Interviewer: How does a small helical binder grip a surface where greasy and aromatic side chains lie beside amides and charges? The target is a rubrerythrin diiron-binding domain-containing protein from Bacillaceae.

Target sequence: MYYYYSRNQQQAVDELIKQMKGAIDGEYSAVKCYEKLARMAPNDQERERILEIRNDEIKHFTELVKLYSGIFGRDPKPELIEECPDEYELGLEAAIIDEQNTVDKYLTIADHAANTAVKQFFTRAAKDEQNHAVWFLYLWIKNK

Starting minibinder: MSKKVLSLVKEIMNAKDEEELEAAAKKVAEALKNMSKEEIFDILFLQMAMAQVEDEIKKSKKLTQIVVKHVRENQ

The two are predicted to dock like this:
Amino acid sequence: MYYYYSRNQQQAVDELIKQMKGAIDGEYSAVKCYEKLARMAPNDQERERILEIRNDEIKHFTELVKLYSGIFGRDPKPELIEECPDEYELGLEAAIIDEQNTVDKYLTIADHAANTAVKQFFTRAAKDEQNHAVWFLYLWIKNK
Amino acid sequence: MSKKVLSLVKEIMNAKDEEELEAAAKKVAEALKNMSKEEIFDILFLQMAMAQVEDEIKKSKKLTQIVVKHVRENQ
């Protein structure tokens, strides 16, 4: 059920819906892309690292869906919003970029969030995404 | 790990404002020109360790971007 607010409050709610839906789609897409990337890894050590990162994205997705549904009273419908590269090095480079862009998006959401649970989730998730970016950078350099 | 790598990463992480951060970034970018892969890996692992102790996500992002730019320019 939707709360009724002033015009400014309604604009803030609509923006948060859009931001959280975009984050859900991004996490959903990342799970799929990192599964594909892991299948292309040249050894078990690199595959395991990528799957650990993918597992973090599953946790982000799951928690974010629960937050979204709890706040807005409706389940989101996750959508794939990107195609994953078919080559390992290109996939690693794309992952660095996607993770760094996600850090910016998540910090912006956290900075403006009034809801404490939303602020805490996006702050913690931004830390995870930056850590992922550094791991993908390591793998990218290692495979050059 | 060299004292130089440690000093450079600490300058990034301990920068108090944007001016100090940009000065530290320039030092890192210049130093990268003469670093081995192993020294670059030392940078990455050190920034991960320092980021977990300190809430400096944006500084870690900046350092990551400097390294990415270096790798692209030296392919």

Designer: It has to cover the nonpolar groups while giving any buried polar group a partner. Here the binder's third and fourth helices face the target's hydrophobic V134, W135, L137, Y138 and I141 and its polar Q100, D104 and Q130. All structures and binding changes come from a model's predictions, not from lab measurements.

Interviewer: Each round is compared with the reference, the best design so far. What does the substitution L44→Q do? That binder leucine rests against the target's V134, L137 and Y138.

Designer: It underperforms in silico. Glutamine keeps L137 and Y138 but loses V134, and its amide probably suits this greasy patch poorly.

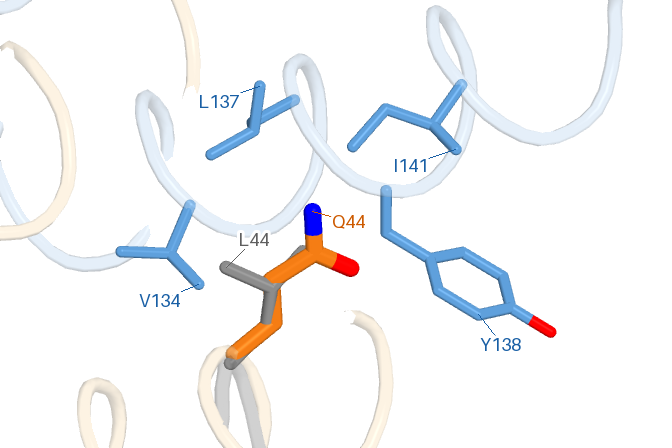
L44→Q near target V134, L137, Y138 and I141, with the old side chain gray, the new one orange and target residues blue. Throughout, dashed lines are the polar contacts of just the one model drawn; only those that persist from model to model count as bonds in the text.

Interviewer: And V67→N, where the binder's valine touches the target's L137?

Designer: That is predicted to be strongly deleterious. The model finds no reliable placement for the binder, so there are no contacts to read. Burying an amide against leucine may be the cost.

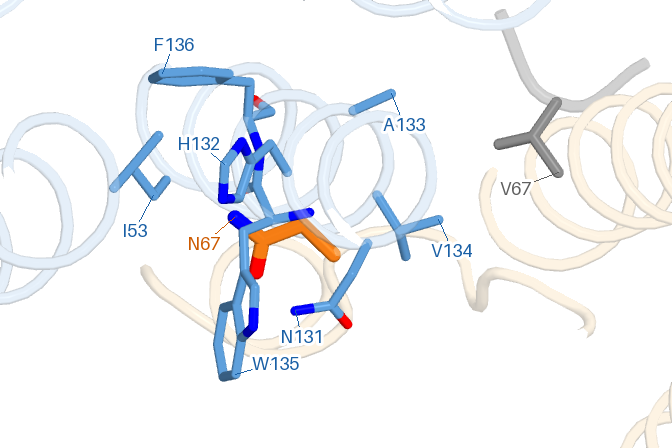
V67→N overlaid on the earlier pose, with target residues including V134 and W135.

Interviewer: The binder's F41 lies across the target's Y138, I141 and K142. What about F41→Q?

Designer: It is expected to hurt. Glutamine still reaches Y138 and I141, but presumably covers them less well than a flat ring.

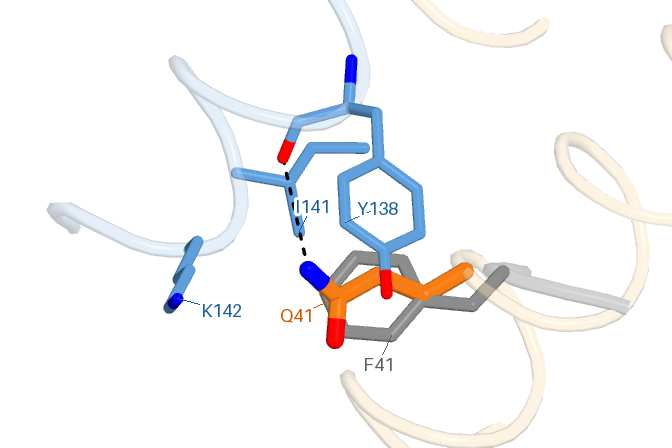
F41→Q beside target Y138, I141 and K142.

Interviewer: Next is I40→Y, at a binder residue that only grazes the target's I141.

Designer: By the model, this variant is much less likely to bind. Tyrosine settles against I141, but the binder's K37 loses its hydrogen bonds to the target backbone. The bulky ring may push this end of the helix out of place.

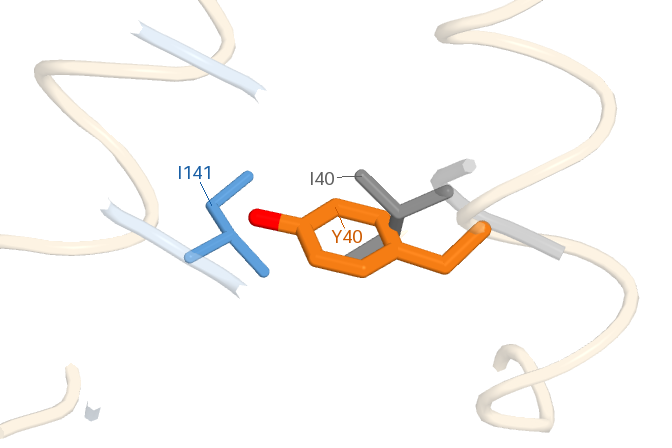
I40→Y beside target I141.

Interviewer: How does F45→M fare? The binder's ring meets the target's W135 and Y138.

Designer: It is predicted to be neutral, so the reference stands. Methionine keeps only Y138, and K37's backbone bonds disappear here too, so losing them cannot alone explain the previous round. A flexible hydrophobe seems adequate at 45.

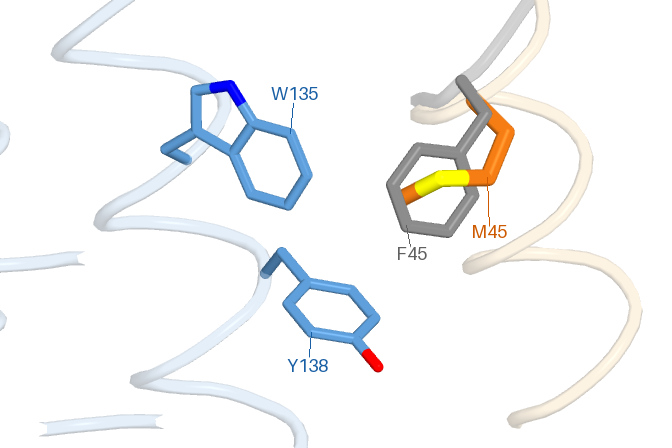
F45→M beside target W135 and Y138.

Interviewer: The binder's R72 forms a salt bridge with the target's E93. What happens with R72→K?

Designer: The prediction hardly moves, and arginine stays. Lysine preserves the bridge, as its charge would suggest, and also touches the target's W140.

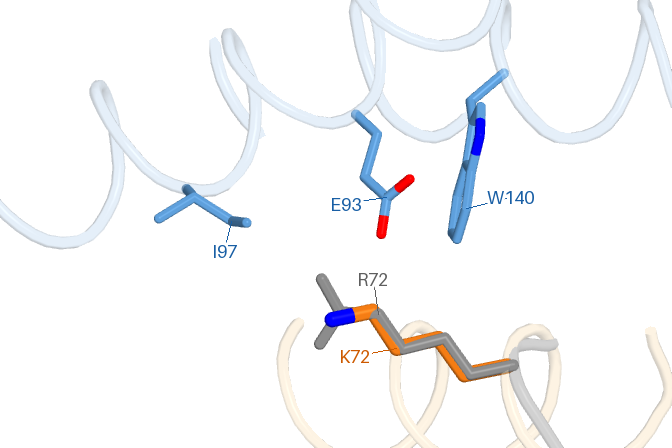
R72→K near target E93, I97 and W140.

Interviewer: And K61→Q? This binder lysine bridges to the target's D104 and lies along Q100, hydrogen bonding to it through its own backbone.

Designer: It outperforms in silico and becomes the reference. Glutamine hydrogen bonds to D104 and the backbone of Q100, and nestles against the target's V103 and Q130. A shorter, neutral amide probably fits this polar site at a lower cost of shedding water.

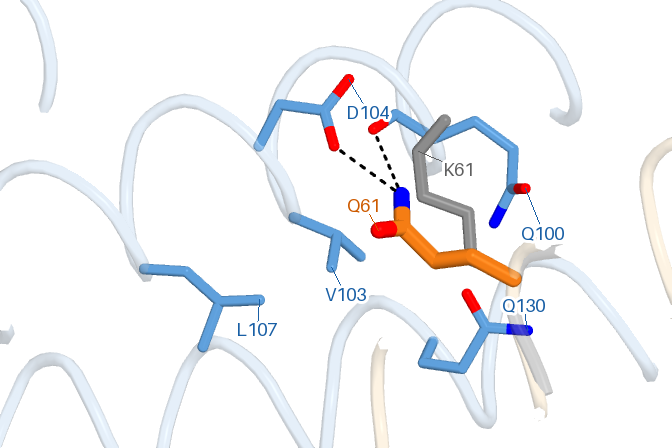
K61→Q among target Q100, V103, D104, L107 and Q130.

Interviewer: With Q61 in place, what does F41→T do to the binder's contact with Y138, I141 and K142?

Designer: The substitution is predicted to be deleterious. Threonine touches only Y138 and is probably too short to span the patch.

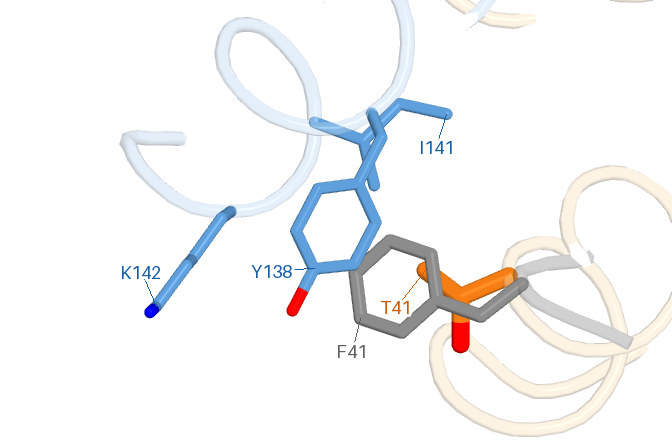
F41→T beside target Y138, I141 and K142.

Interviewer: And F41→Y, against those same target residues?

Designer: It performs about like the reference in silico and is not adopted. Tyrosine holds Y138 and I141 without K142. Glutamine makes those same contacts, so the ring itself appears to matter.

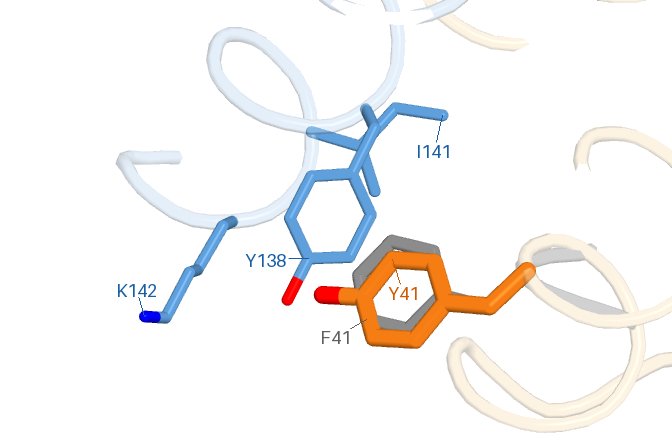
F41→Y beside target Y138, I141 and K142.

Interviewer: What about L44→V, back at the binder leucine facing V134, L137 and Y138?

Designer: It is expected to hurt badly. Valine gives up V134, as glutamine does, and the binder's V68 slips off L137. Being greasy is apparently not enough: leucine's reach may matter, and valine is also less suited to a helix.

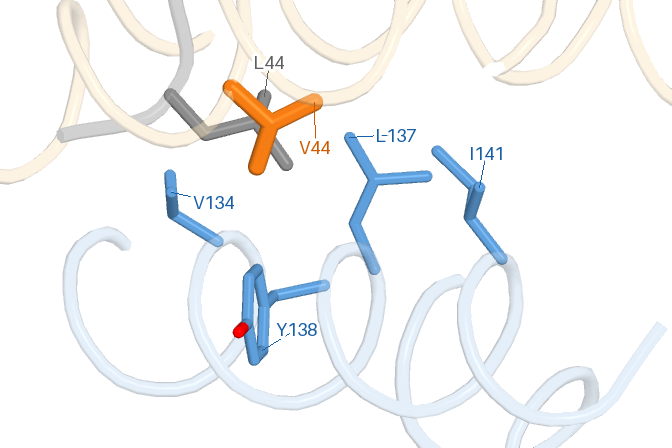
L44→V near target V134, L137, Y138 and I141.

Interviewer: The binder's S60 hydrogen bonds to the target's Q130 through both backbone and side chain. How does S60→N compare?

Designer: The model sees no real difference, so serine remains. Asparagine loses the backbone bond but keeps a side-chain one to Q130, which may be sufficient.

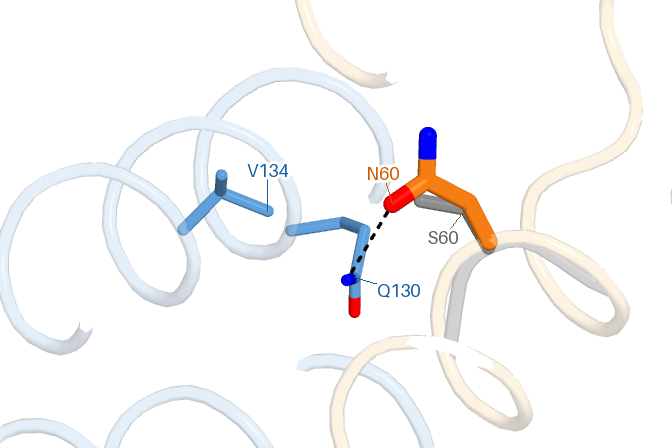
S60→N near target Q130 and V134.

Interviewer: And Q47→W, where the binder's glutamine leans on the target's V134?

Designer: That underperforms by a wide margin in silico. Tryptophan finds no lasting contact with the target, and the binder's K58 and V68 lose L107 and L137 respectively. The large ring may fit poorly and shift the helices.

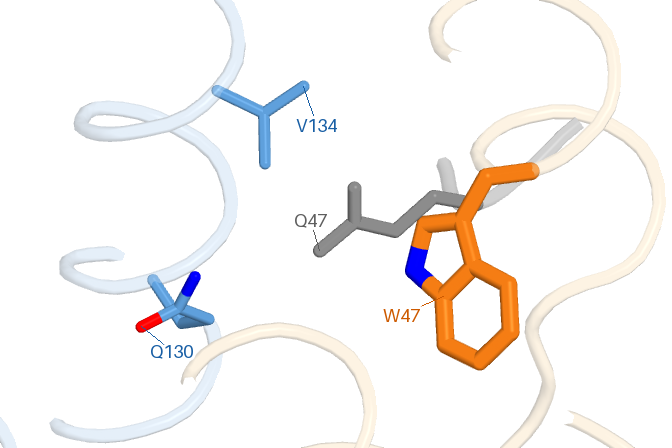
Q47→W near target Q130 and V134.

Interviewer: The binder's K37 touches the target's I141 and hydrogen bonds to its backbone. What does K37→F do?

Designer: It makes binding less likely, by the model. The ring still touches I141 but cannot donate a hydrogen bond. Since F45→M sheds that bond harmlessly, the better inference may be that this edge prefers a flexible, polar residue.

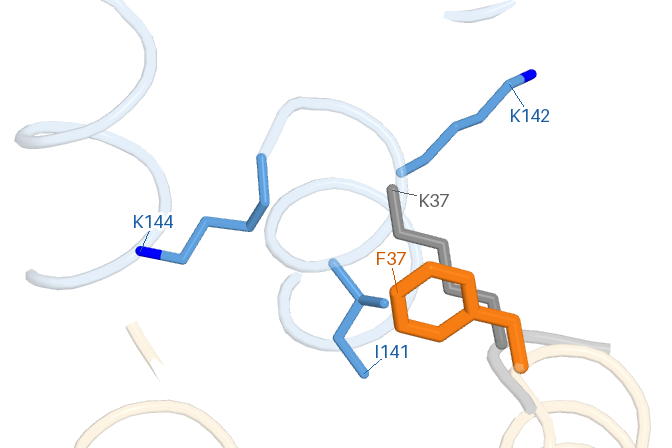
K37→F near target I141, K142 and K144.

Interviewer: Take M48→I. The binder's methionine covers the target's V134 and W135.

Designer: Neutral is the prediction, and methionine is kept. Isoleucine covers both residues, so either hydrophobic shape seems to serve.

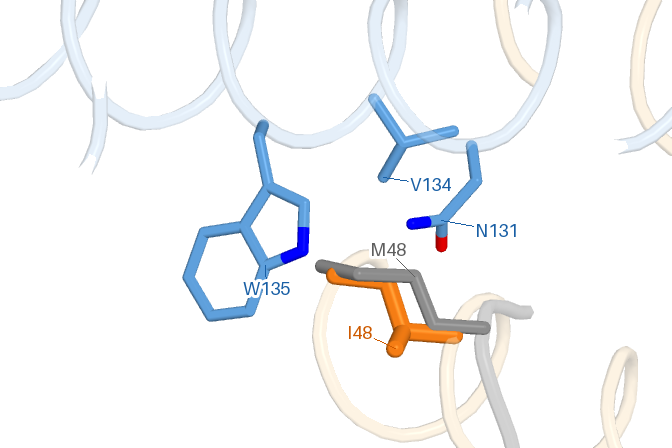
M48→I near target N131, V134 and W135.

Interviewer: And Q65→F, at a binder residue just brushing the target's Q100?

Designer: It is expected neither to help nor to hurt, and is left out. The ring makes no consistent contact, probably because this position lies outside the interface proper.

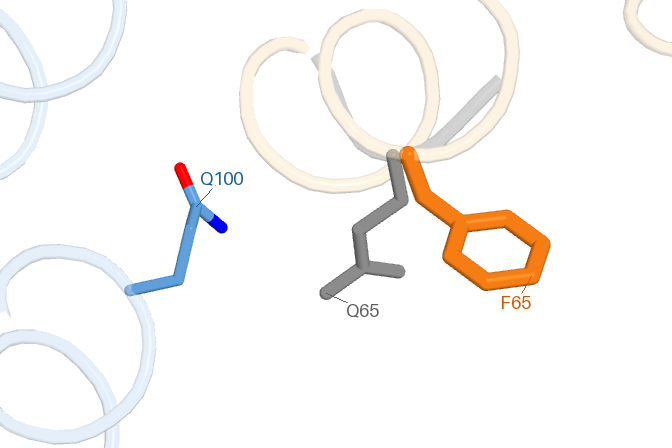
Q65→F near target Q100.

Interviewer: What about R72→L, at the binder's salt bridge to E93?

Designer: This comes out level in silico, leaving the reference unchanged. Leucine gives up the bridge and rests on W140. With lysine also tolerated, the charge pair looks dispensable, or replaceable by that nonpolar contact.

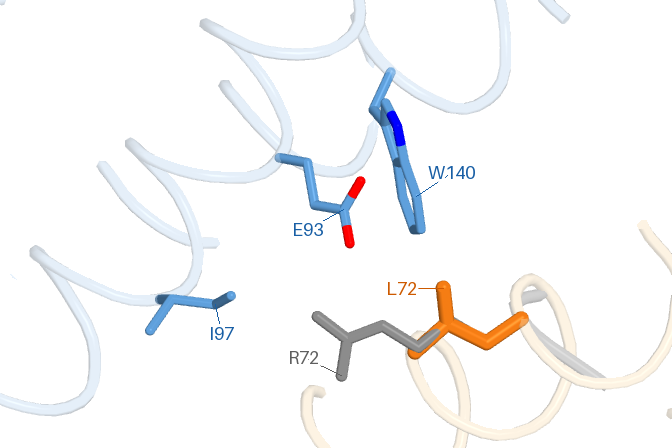
R72→L near target E93, I97 and W140.

Interviewer: How does F41→V fare in place of the binder's ring over Y138, I141 and K142?

Designer: It underperforms the reference in silico. Like threonine, valine reaches only Y138. Among the residues tried here, only the aromatics hold up, which suggests a need for a broad, flat surface.

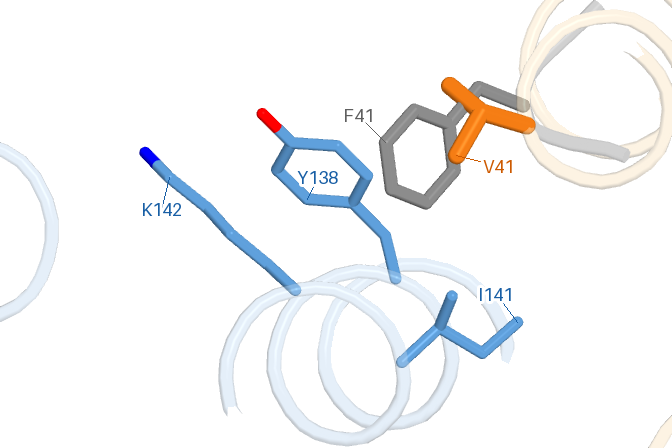
F41→V beside target Y138, I141 and K142.

Interviewer: And Q61→N? The binder's glutamine bonds to D104 and the Q100 backbone, and touches V103 and Q130.

Designer: The substitution is predicted to be beneficial and gives a new reference. Asparagine keeps those contacts and adds hydrogen bonds with Q100 through its own side chain and backbone, while the binder's M48 gains a backbone bond to the target's K127. The shorter amide may let the surfaces close in. L44 also loses V134, so that contact alone is unlikely to explain the results at 44.

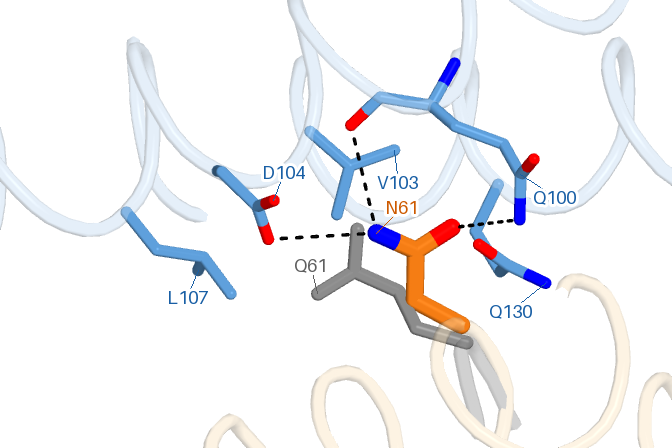
Q61→N among target Q100, V103, D104, L107 and Q130.

Interviewer: Which design is best overall?

Designer: The one with N61, reached through K61→Q and then Q61→N. It differs from the start only there, yet far outperforms it in silico, with a confidently predicted interface.

Final sequence: MSKKVLSLVKEIMNAKDEEELEAAAKKVAEALKNMSKEEIFDILFLQMAMAQVEDEIKKSNKLTQIVVKHVRENQ

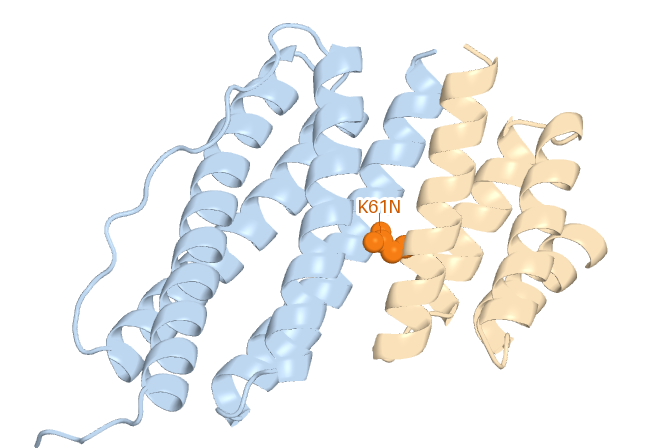
The final complex, with the target pale blue, the binder pale orange and the changed side chain, N61, as orange spheres.

Interviewer: So what does this target want from a binder?

Designer: The predictions favor a well-fitted hydrophobic core beside a compact polar network. Over the target's L137, Y138 and I141, the binder does best with an aromatic ring at 41, leucine at 44 and valine at 67. At the target's Q100, D104 and Q130, the model prefers a short, neutral amide at binder position 61 to lysine's salt bridge, with a small hydrogen-bonding residue at 60.

There is latitude at binder positions 45 and 48, which accept the other hydrophobes tried, and at 65 and 72, where the changes make little predicted difference. The predictions argue against amides at 41, 44 or 67, short branched side chains at 41 or 44, and bulky rings at 37, 40 or 47.